# Edits to a nanobody against a DUF1499 domain-containing protein

The target was a DUF1499 domain-containing protein from Gammaproteobacteria.

Target sequence: MPLLKLAGPRPKSLGVDDGQLARCPRAPKCVSSQATSRRHAIAPLPMRGSVQASMQRLVDLLLEWPEAELITEQPGYLHAEFTTSLLGFVDDVEFAPAPNENVIHVRSCSRLGYSDLGTNRSRVESIRDAYINTD

Starting nanobody binder, numbered sequentially along the chain: EVQLVESGGRLVRTGGSLRLSCAASGFTESIIEVGWFRQAPGKEREVVAAIYIPADITWHADFVKGRFTISRDNAKNTVYLQMNSLKPEDTAVYYCAADALGPGGRYNLYWGQGTQVTVSS

The predicted pose of the binder on its target:
Amino acid sequence: MPLLKLAGPRPKSLGVDDGQLARCPRAPKCVSSQATSRRHAIAPLPMRGSVQASMQRLVDLLLEWPEAELITEQPGYLHAEFTTSLLGFVDDVEFAPAPNENVIHVRSCSRLGYSDLGTNRSRVESIRDAYINTD
Amino acid sequence: EVQLVESGGRLVRTGGSLRLSCAASGFTESIIEVGWFRQAPGKEREVVAAIYIPADITWHADFVKGRFTISRDNAKNTVYLQMNSLKPEDTAVYYCAADALGPGGRYNLYWGQGTQVTVSS
Repeated sequence: MPLLKLAGPRPKSLGVDDGQLARCPRAPKCVSSQATSRRHAIAPLPMRGSVQASMQRLVDLLLEWPEAELITEQPGYLHAEFTTSLLGFVDDVEFAPAPNENVIHVRSCSRLGYSDLGTNRSRVESIRDAYINTD
Repeated sequence: EVQLVESGGRLVRTGGSLRLSCAASGFTESIIEVGWFRQAPGKEREVVAAIYIPADITWHADFVKGRFTISRDNAKNTVYLQMNSLKPEDTAVYYCAADALGPGGRYNLYWGQGTQVTVSS
């Protein structure tokens, strides 16, 4: 648990609408597999088995991730809060499967500040690496 | 080897000023947050001030607000605590701690060994 709780309020824009996660803000503190700009674009996660199995792998991974708290778990959508150890700053990480594309789309965005110094991109890459290596 | 080293602690008189330094070395990880903590004899360790580096956002505990200021030298991986208007109640061992993002996507929390600050009447 963090020593402080300086998280901003949970954004109302979180969620999925017709397969689309929220757009990233202009500031360099967000990555999305549905973004096209170099600043914000990142690769989605591949399916590993059925949609259900793939999403369950993510749920299980997030439940064991110490910085993560799973906030929303639905068949077509996951939301986890990733919280820093000292100040309790929160990045929101969201996943939505796209079966027709055979991927899971991801968005990772900081609530506060202008820049994340690449932390959201690094986090998604680490999640992808761990997810690919699940049994 | 990854290290955090505090320096600058010494004996000062009430009303005096002191600047502590927390120097980070050997990190290949991205340091995301740094905090200053203190522990007086017989008391629990408490957070004094902290900085979230990506957004350059600082926080100070109410008991030091207006007297202490956390800051960072962007070029040197060094975080400072400027302590003004010191009181005997500020006597403690001061520690810095750093939260760093490691290659496995996990935060690793590192602590320094501490530096003694003593404020005399």

All structures were computer models, and all effects on binding were predicted from them rather than measured.

## The patches around target W65 and L117

R106H, in the binder's CDR3, was predicted to be beneficial. The arginine had rested against target W65 and P66. The histidine gave up P66 but stayed against W65 and formed hydrogen bonds to both W65 and target E67. Its compact ring, which can donate and accept hydrogen bonds, probably suited this loop better than the long, flexible arginine. The variant became the parent, the best design so far and the basis for the next edit.

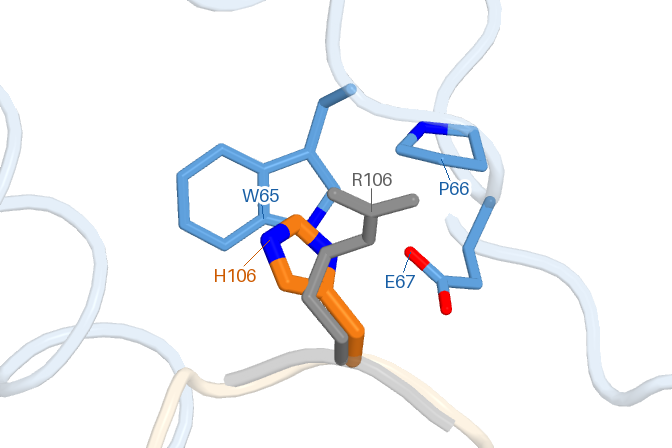
R106H with target W65, P66 and E67, showing the old side chain in gray, the new one in orange and target residues in blue. In every panel, a dashed line is a polar contact in that particular model; some don't hold up in repeat predictions, and the text doesn't count them.

With S30I in CDR1, the modelled interface improved. The serine had made no steady contact with the target, whereas the isoleucine reached L117 in a target loop and T119 in the adjoining helix. Covering the leucine side chain and threonine methyl with a nonpolar group plausibly outweighed the loss of a contact between binder A55 and target G113. The edit was carried forward, making the parent R106H+S30I.

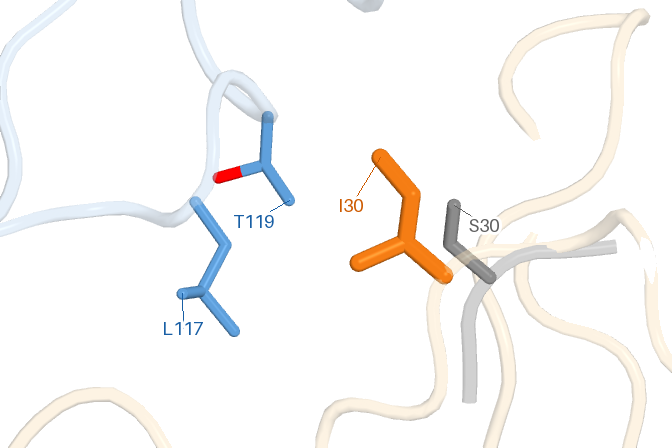
S30I with target L117 and T119.

## The target's T83–F89 segment and its surroundings

E33K, also in CDR1, was predicted to be strongly deleterious. The glutamate had lain against target T84, L86 and L87, hydrogen bonding to T84 and to the backbone of both leucines. With lysine, the binder could not be placed reliably, so no new contacts could be read. A carboxylate can accept hydrogen bonds from backbone NH groups and a charged lysine cannot, which was a likely cause of the loss. The parent kept E33.

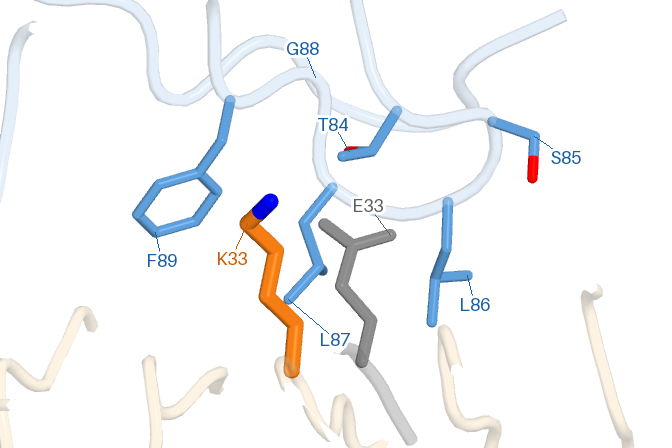
E33K with the target segment from T84 to F89.

The CDR2 edit Y52S was predicted to be neutral. Tyrosine and serine both made contact with F89 on a target strand, although binder I30 lost touch with target L117 in the variant. The aromatic ring thus appeared dispensable at this position, but removing it brought no advantage, and the edit was not adopted.

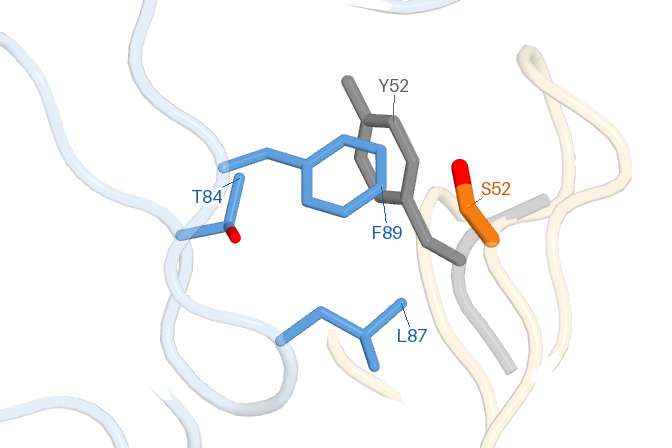
Y52S with target T84, L87 and F89.

P54G, further along CDR2, left predicted binding about the same. The proline had sat against target L117, while the glycine only grazed L117 and S115. Elsewhere, binder A55 regained its contact with target G113, and binder H106 lost its hydrogen bond to target W65. These shifts may have offset one another, and the rigid proline ring did not seem essential. The parent was unchanged.

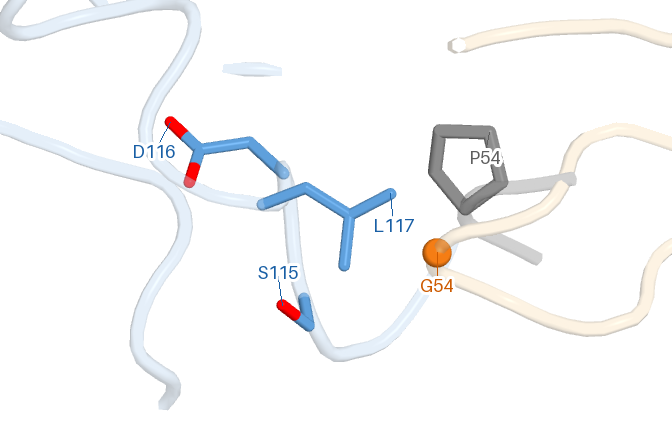
P54G with target S115, D116 and L117.

Y107R in CDR3 was predicted to destabilize the complex severely. The tyrosine had spanned several parts of the target, lying against E67, T83 and T84 and hydrogen bonding to R123. The arginine preserved only the contact with E67 and the hydrogen bond from its own backbone to that residue. Binder H106 also lost its hydrogen bonds to target W65 and E67, and binder I30 lost target L117. A positive charge might seem a good match for E67, but it came at the cost of the ring and may have been repelled by R123. The variant was discarded.

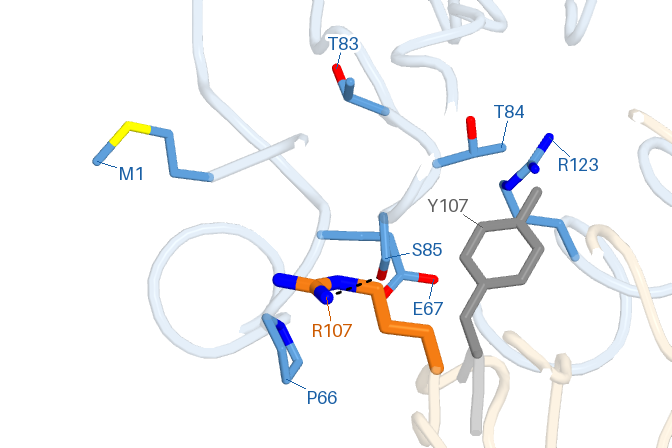
Y107R with target residues including E67, T83, T84 and R123.

## The target helix from T119 to S126

L101M, in CDR3, was predicted to boost binding. The leucine had touched only T119 on the target helix, while the methionine reached both T119 and R123, a turn further along. Its longer, unbranched side chain could probably follow the helix surface and lie against the aliphatic part of the arginine. Binder A55 also gained a contact with target L112, while binder G105 lost a backbone hydrogen bond to target W65 and binder H106 lost its packing against target E67. The parent became R106H+S30I+L101M.

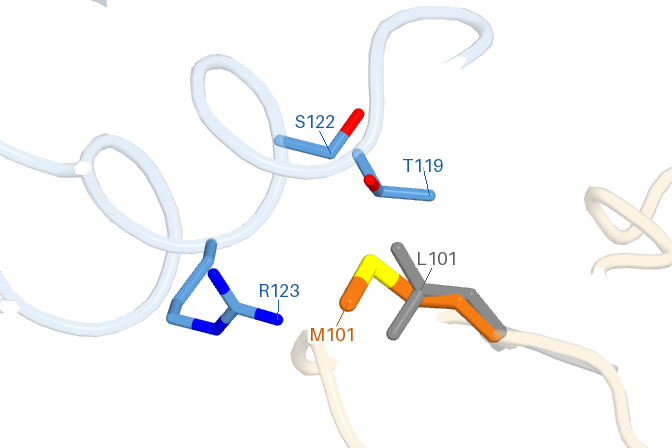
L101M with target T119, S122 and R123.

When I30E was introduced into CDR1, the modelled interface deteriorated. The isoleucine had fitted against target L117 and T119, but the glutamate made only glancing contact with them. Binder P54 picked up target D116, and binder A55 lost target L112. A carboxylate is costly to remove from water and is a poor partner for leucine. Together with the earlier result for serine, this suggested that the site preferred a nonpolar side chain, and I30 was retained.

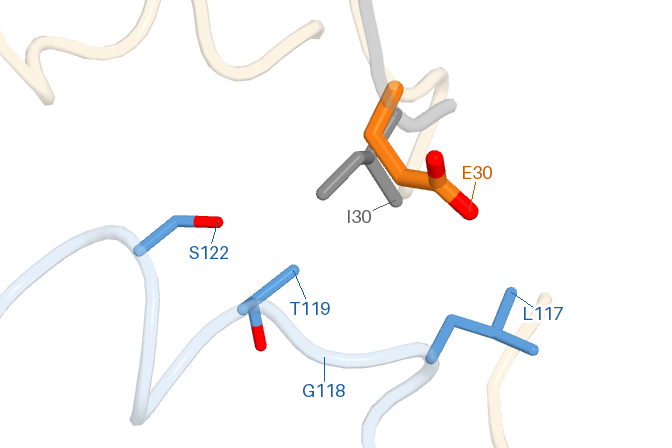
I30E with target L117, G118, T119 and S122.

The nearby CDR1 edit I32L had a neutral predicted effect. The isoleucine had contacted target T84, and the leucine contacted target T119 instead. These side chains share the same size and nonpolar character and differ in branching, so the edit apparently traded a contact on the strand for a comparable one on the helix. It was not carried forward.

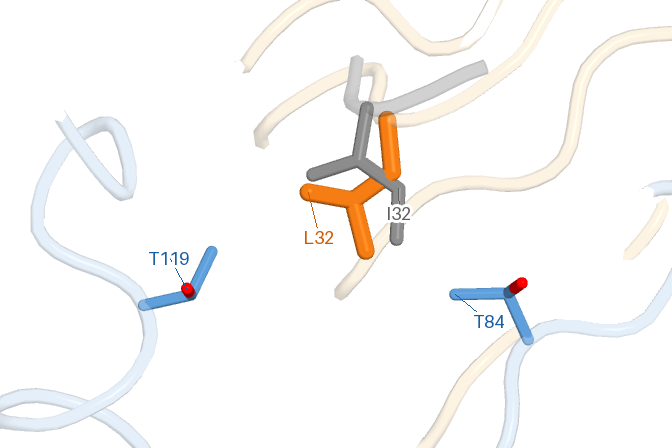
I32L with target T84 and T119.

With G104S in CDR3, the modelled interface neither improved nor deteriorated appreciably. The glycine had only brushed target W65 and S126. In the variant, the backbones of binder S104 and P103 both hydrogen bonded to target S126. The contacts did not explain why these added bonds brought no benefit, although exposed hydrogen bonds often do little more than replace bonds to water. The parent kept G104.

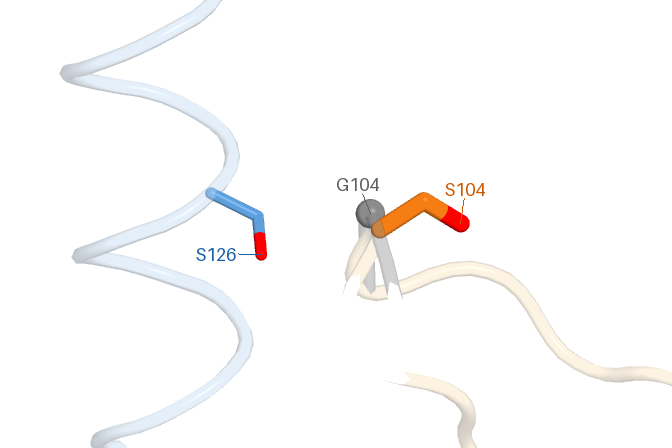
G104S with target S126.

G105Y, at the next CDR3 position, was predicted to diminish binding sharply. The glycine backbone had hydrogen bonded to target S126. The tyrosine lay against target S122 and S126 but no longer made that bond. Binder P54 and D99 gained contacts with target D116 and L86, respectively, while binder I30, A55 and M101 lost theirs with target L117, L112 and R123. The bulky ring may have shifted the binder along the helix, undoing contacts that earlier edits had introduced. The edit was rejected.

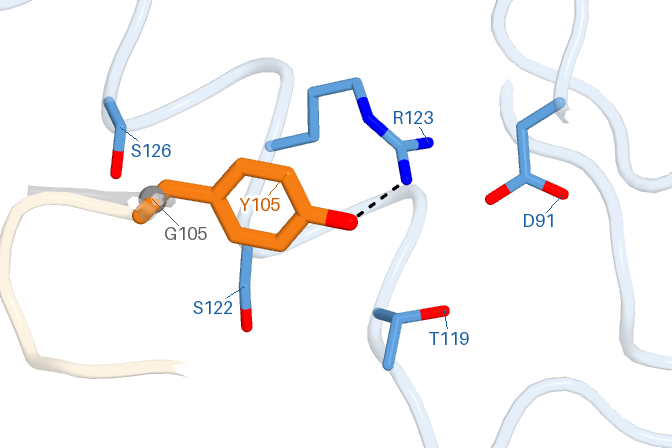
G105Y with target D91, T119, S122, R123 and S126.

Y107N in CDR3 was predicted to be deleterious. Like arginine at this position, asparagine kept its contact and backbone hydrogen bond with target E67 but lost target T83 and T84 and the hydrogen bond to target R123. Among other shifts, binder I32 moved from target T84 to T119. Because an uncharged replacement also fared poorly, charge alone could not account for both results. The likelier common cause was the loss of the tyrosine's ring and hydroxyl, with repulsion perhaps adding to the larger penalty for arginine. Y107 stayed in the parent.

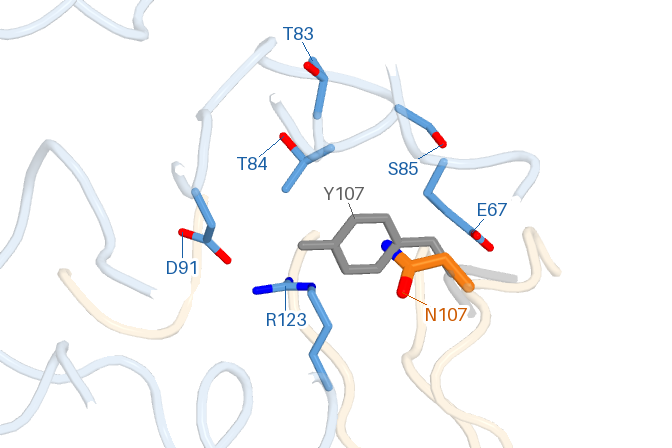
Y107N with target residues including E67, T83, T84 and R123.

The CDR3 edit G105K was predicted to destabilize the complex, though less than G105Y. The lysine only skimmed target S126, and the backbone hydrogen bond made by glycine was again absent. Binder H106 gained contacts with target P66 and E67, and binder W59 exchanged target L6 for L87. The loss of the same bond with two very different side chains suggested that it depended on the close approach or backbone conformation that glycine allows. G105 was kept.

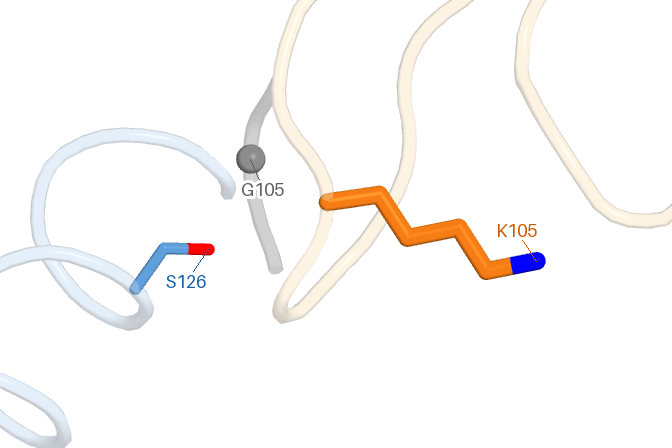
G105K with target S126.

## The target's S85–L87 loop and N-terminal leucines

D99K, near the start of CDR3, was predicted to be highly deleterious. The aspartate had sat against target S85 and hydrogen bonded to both its side chain and its backbone. The lysine variant gave no dependable model of the complex. As with E33K, the edit replaced a hydrogen bond acceptor with a longer, positively charged donor, which probably could not satisfy the polar groups of this loop. The parent retained D99.

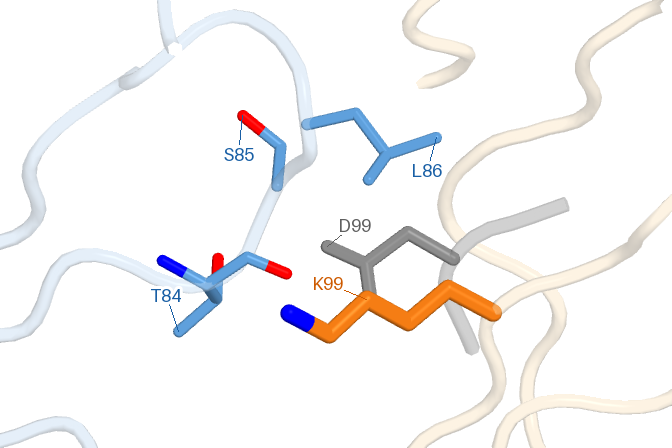
D99K with target T84, S85 and L86.

G35K, at the end of CDR1, was predicted to diminish binding greatly. The glycine had made only marginal contact with target L86, and with lysine the binder's position on the target became uncertain. Losing so slight a contact could hardly explain the result. More plausibly, glycine left room for the target leucine, and a long, charged side chain crowded that space. The variant was set aside.

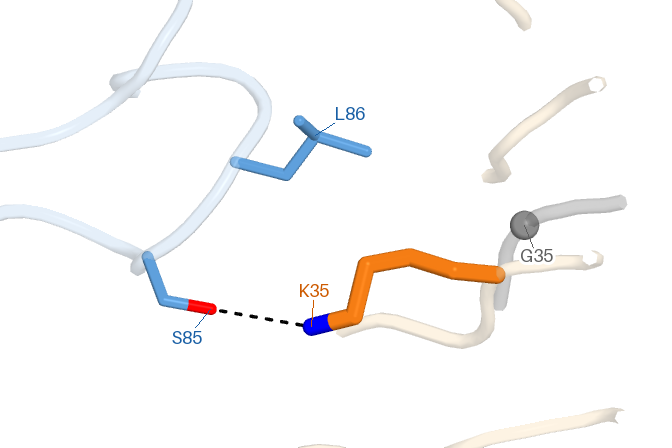
G35K with target S85 and L86.

W59V in CDR2 was predicted to leave the stability of the complex essentially unchanged. The tryptophan had covered target L4 and L6, whereas the valine reached only L6. Binder D99 gained a contact with target L86 and binder P103 a backbone hydrogen bond to target S126, while binder A55 lost target L112. A smaller nonpolar side chain seemed sufficient here, but it offered no gain and was not adopted.

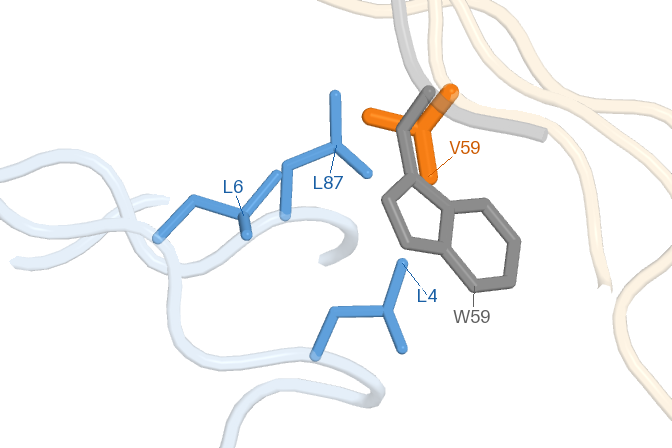
W59V with target L4, L6 and L87.

## The interface as a whole

The best design overall was R106H+S30I+L101M. It was predicted to bind far better than the starting nanobody, and its interface was modelled with confidence.

Final sequence: EVQLVESGGRLVRTGGSLRLSCAASGFTEIIIEVGWFRQAPGKEREVVAAIYIPADITWHADFVKGRFTISRDNAKNTVYLQMNSLKPEDTAVYYCAADAMGPGGHYNLYWGQGTQVTVSS

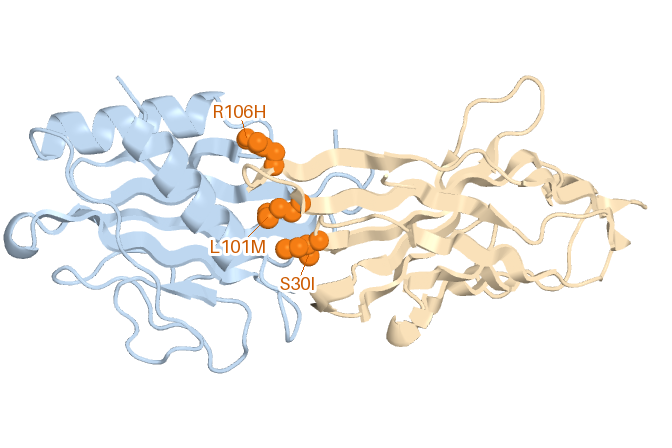
The whole final complex, with the target in pale blue, the binder in pale orange and the side chains that differ from the start as orange spheres.

The predictions favored a binder that met the target's T84–L87 stretch with acidic hydrogen bond acceptors, E33 and D99, and used Y107 to bridge target E67, T83, T84 and R123. Around these anchors, they favored a nonpolar isoleucine at binder position 30 for target L117 and T119, a flexible methionine at 101 for the target helix, and a hydrogen bonding histidine at 106 beside target W65. Binder positions 32, 52, 54, 59 and 104 each tolerated the one replacement tried, without benefit.

The predictions argued against lysine in place of either acidic anchor, loss of the tyrosine at binder position 107, and a small polar or acidic residue at 30. They also favored keeping glycine at binder positions 35 and 105, where the large side chains tried appeared to prevent a close fit against target L86 and S126.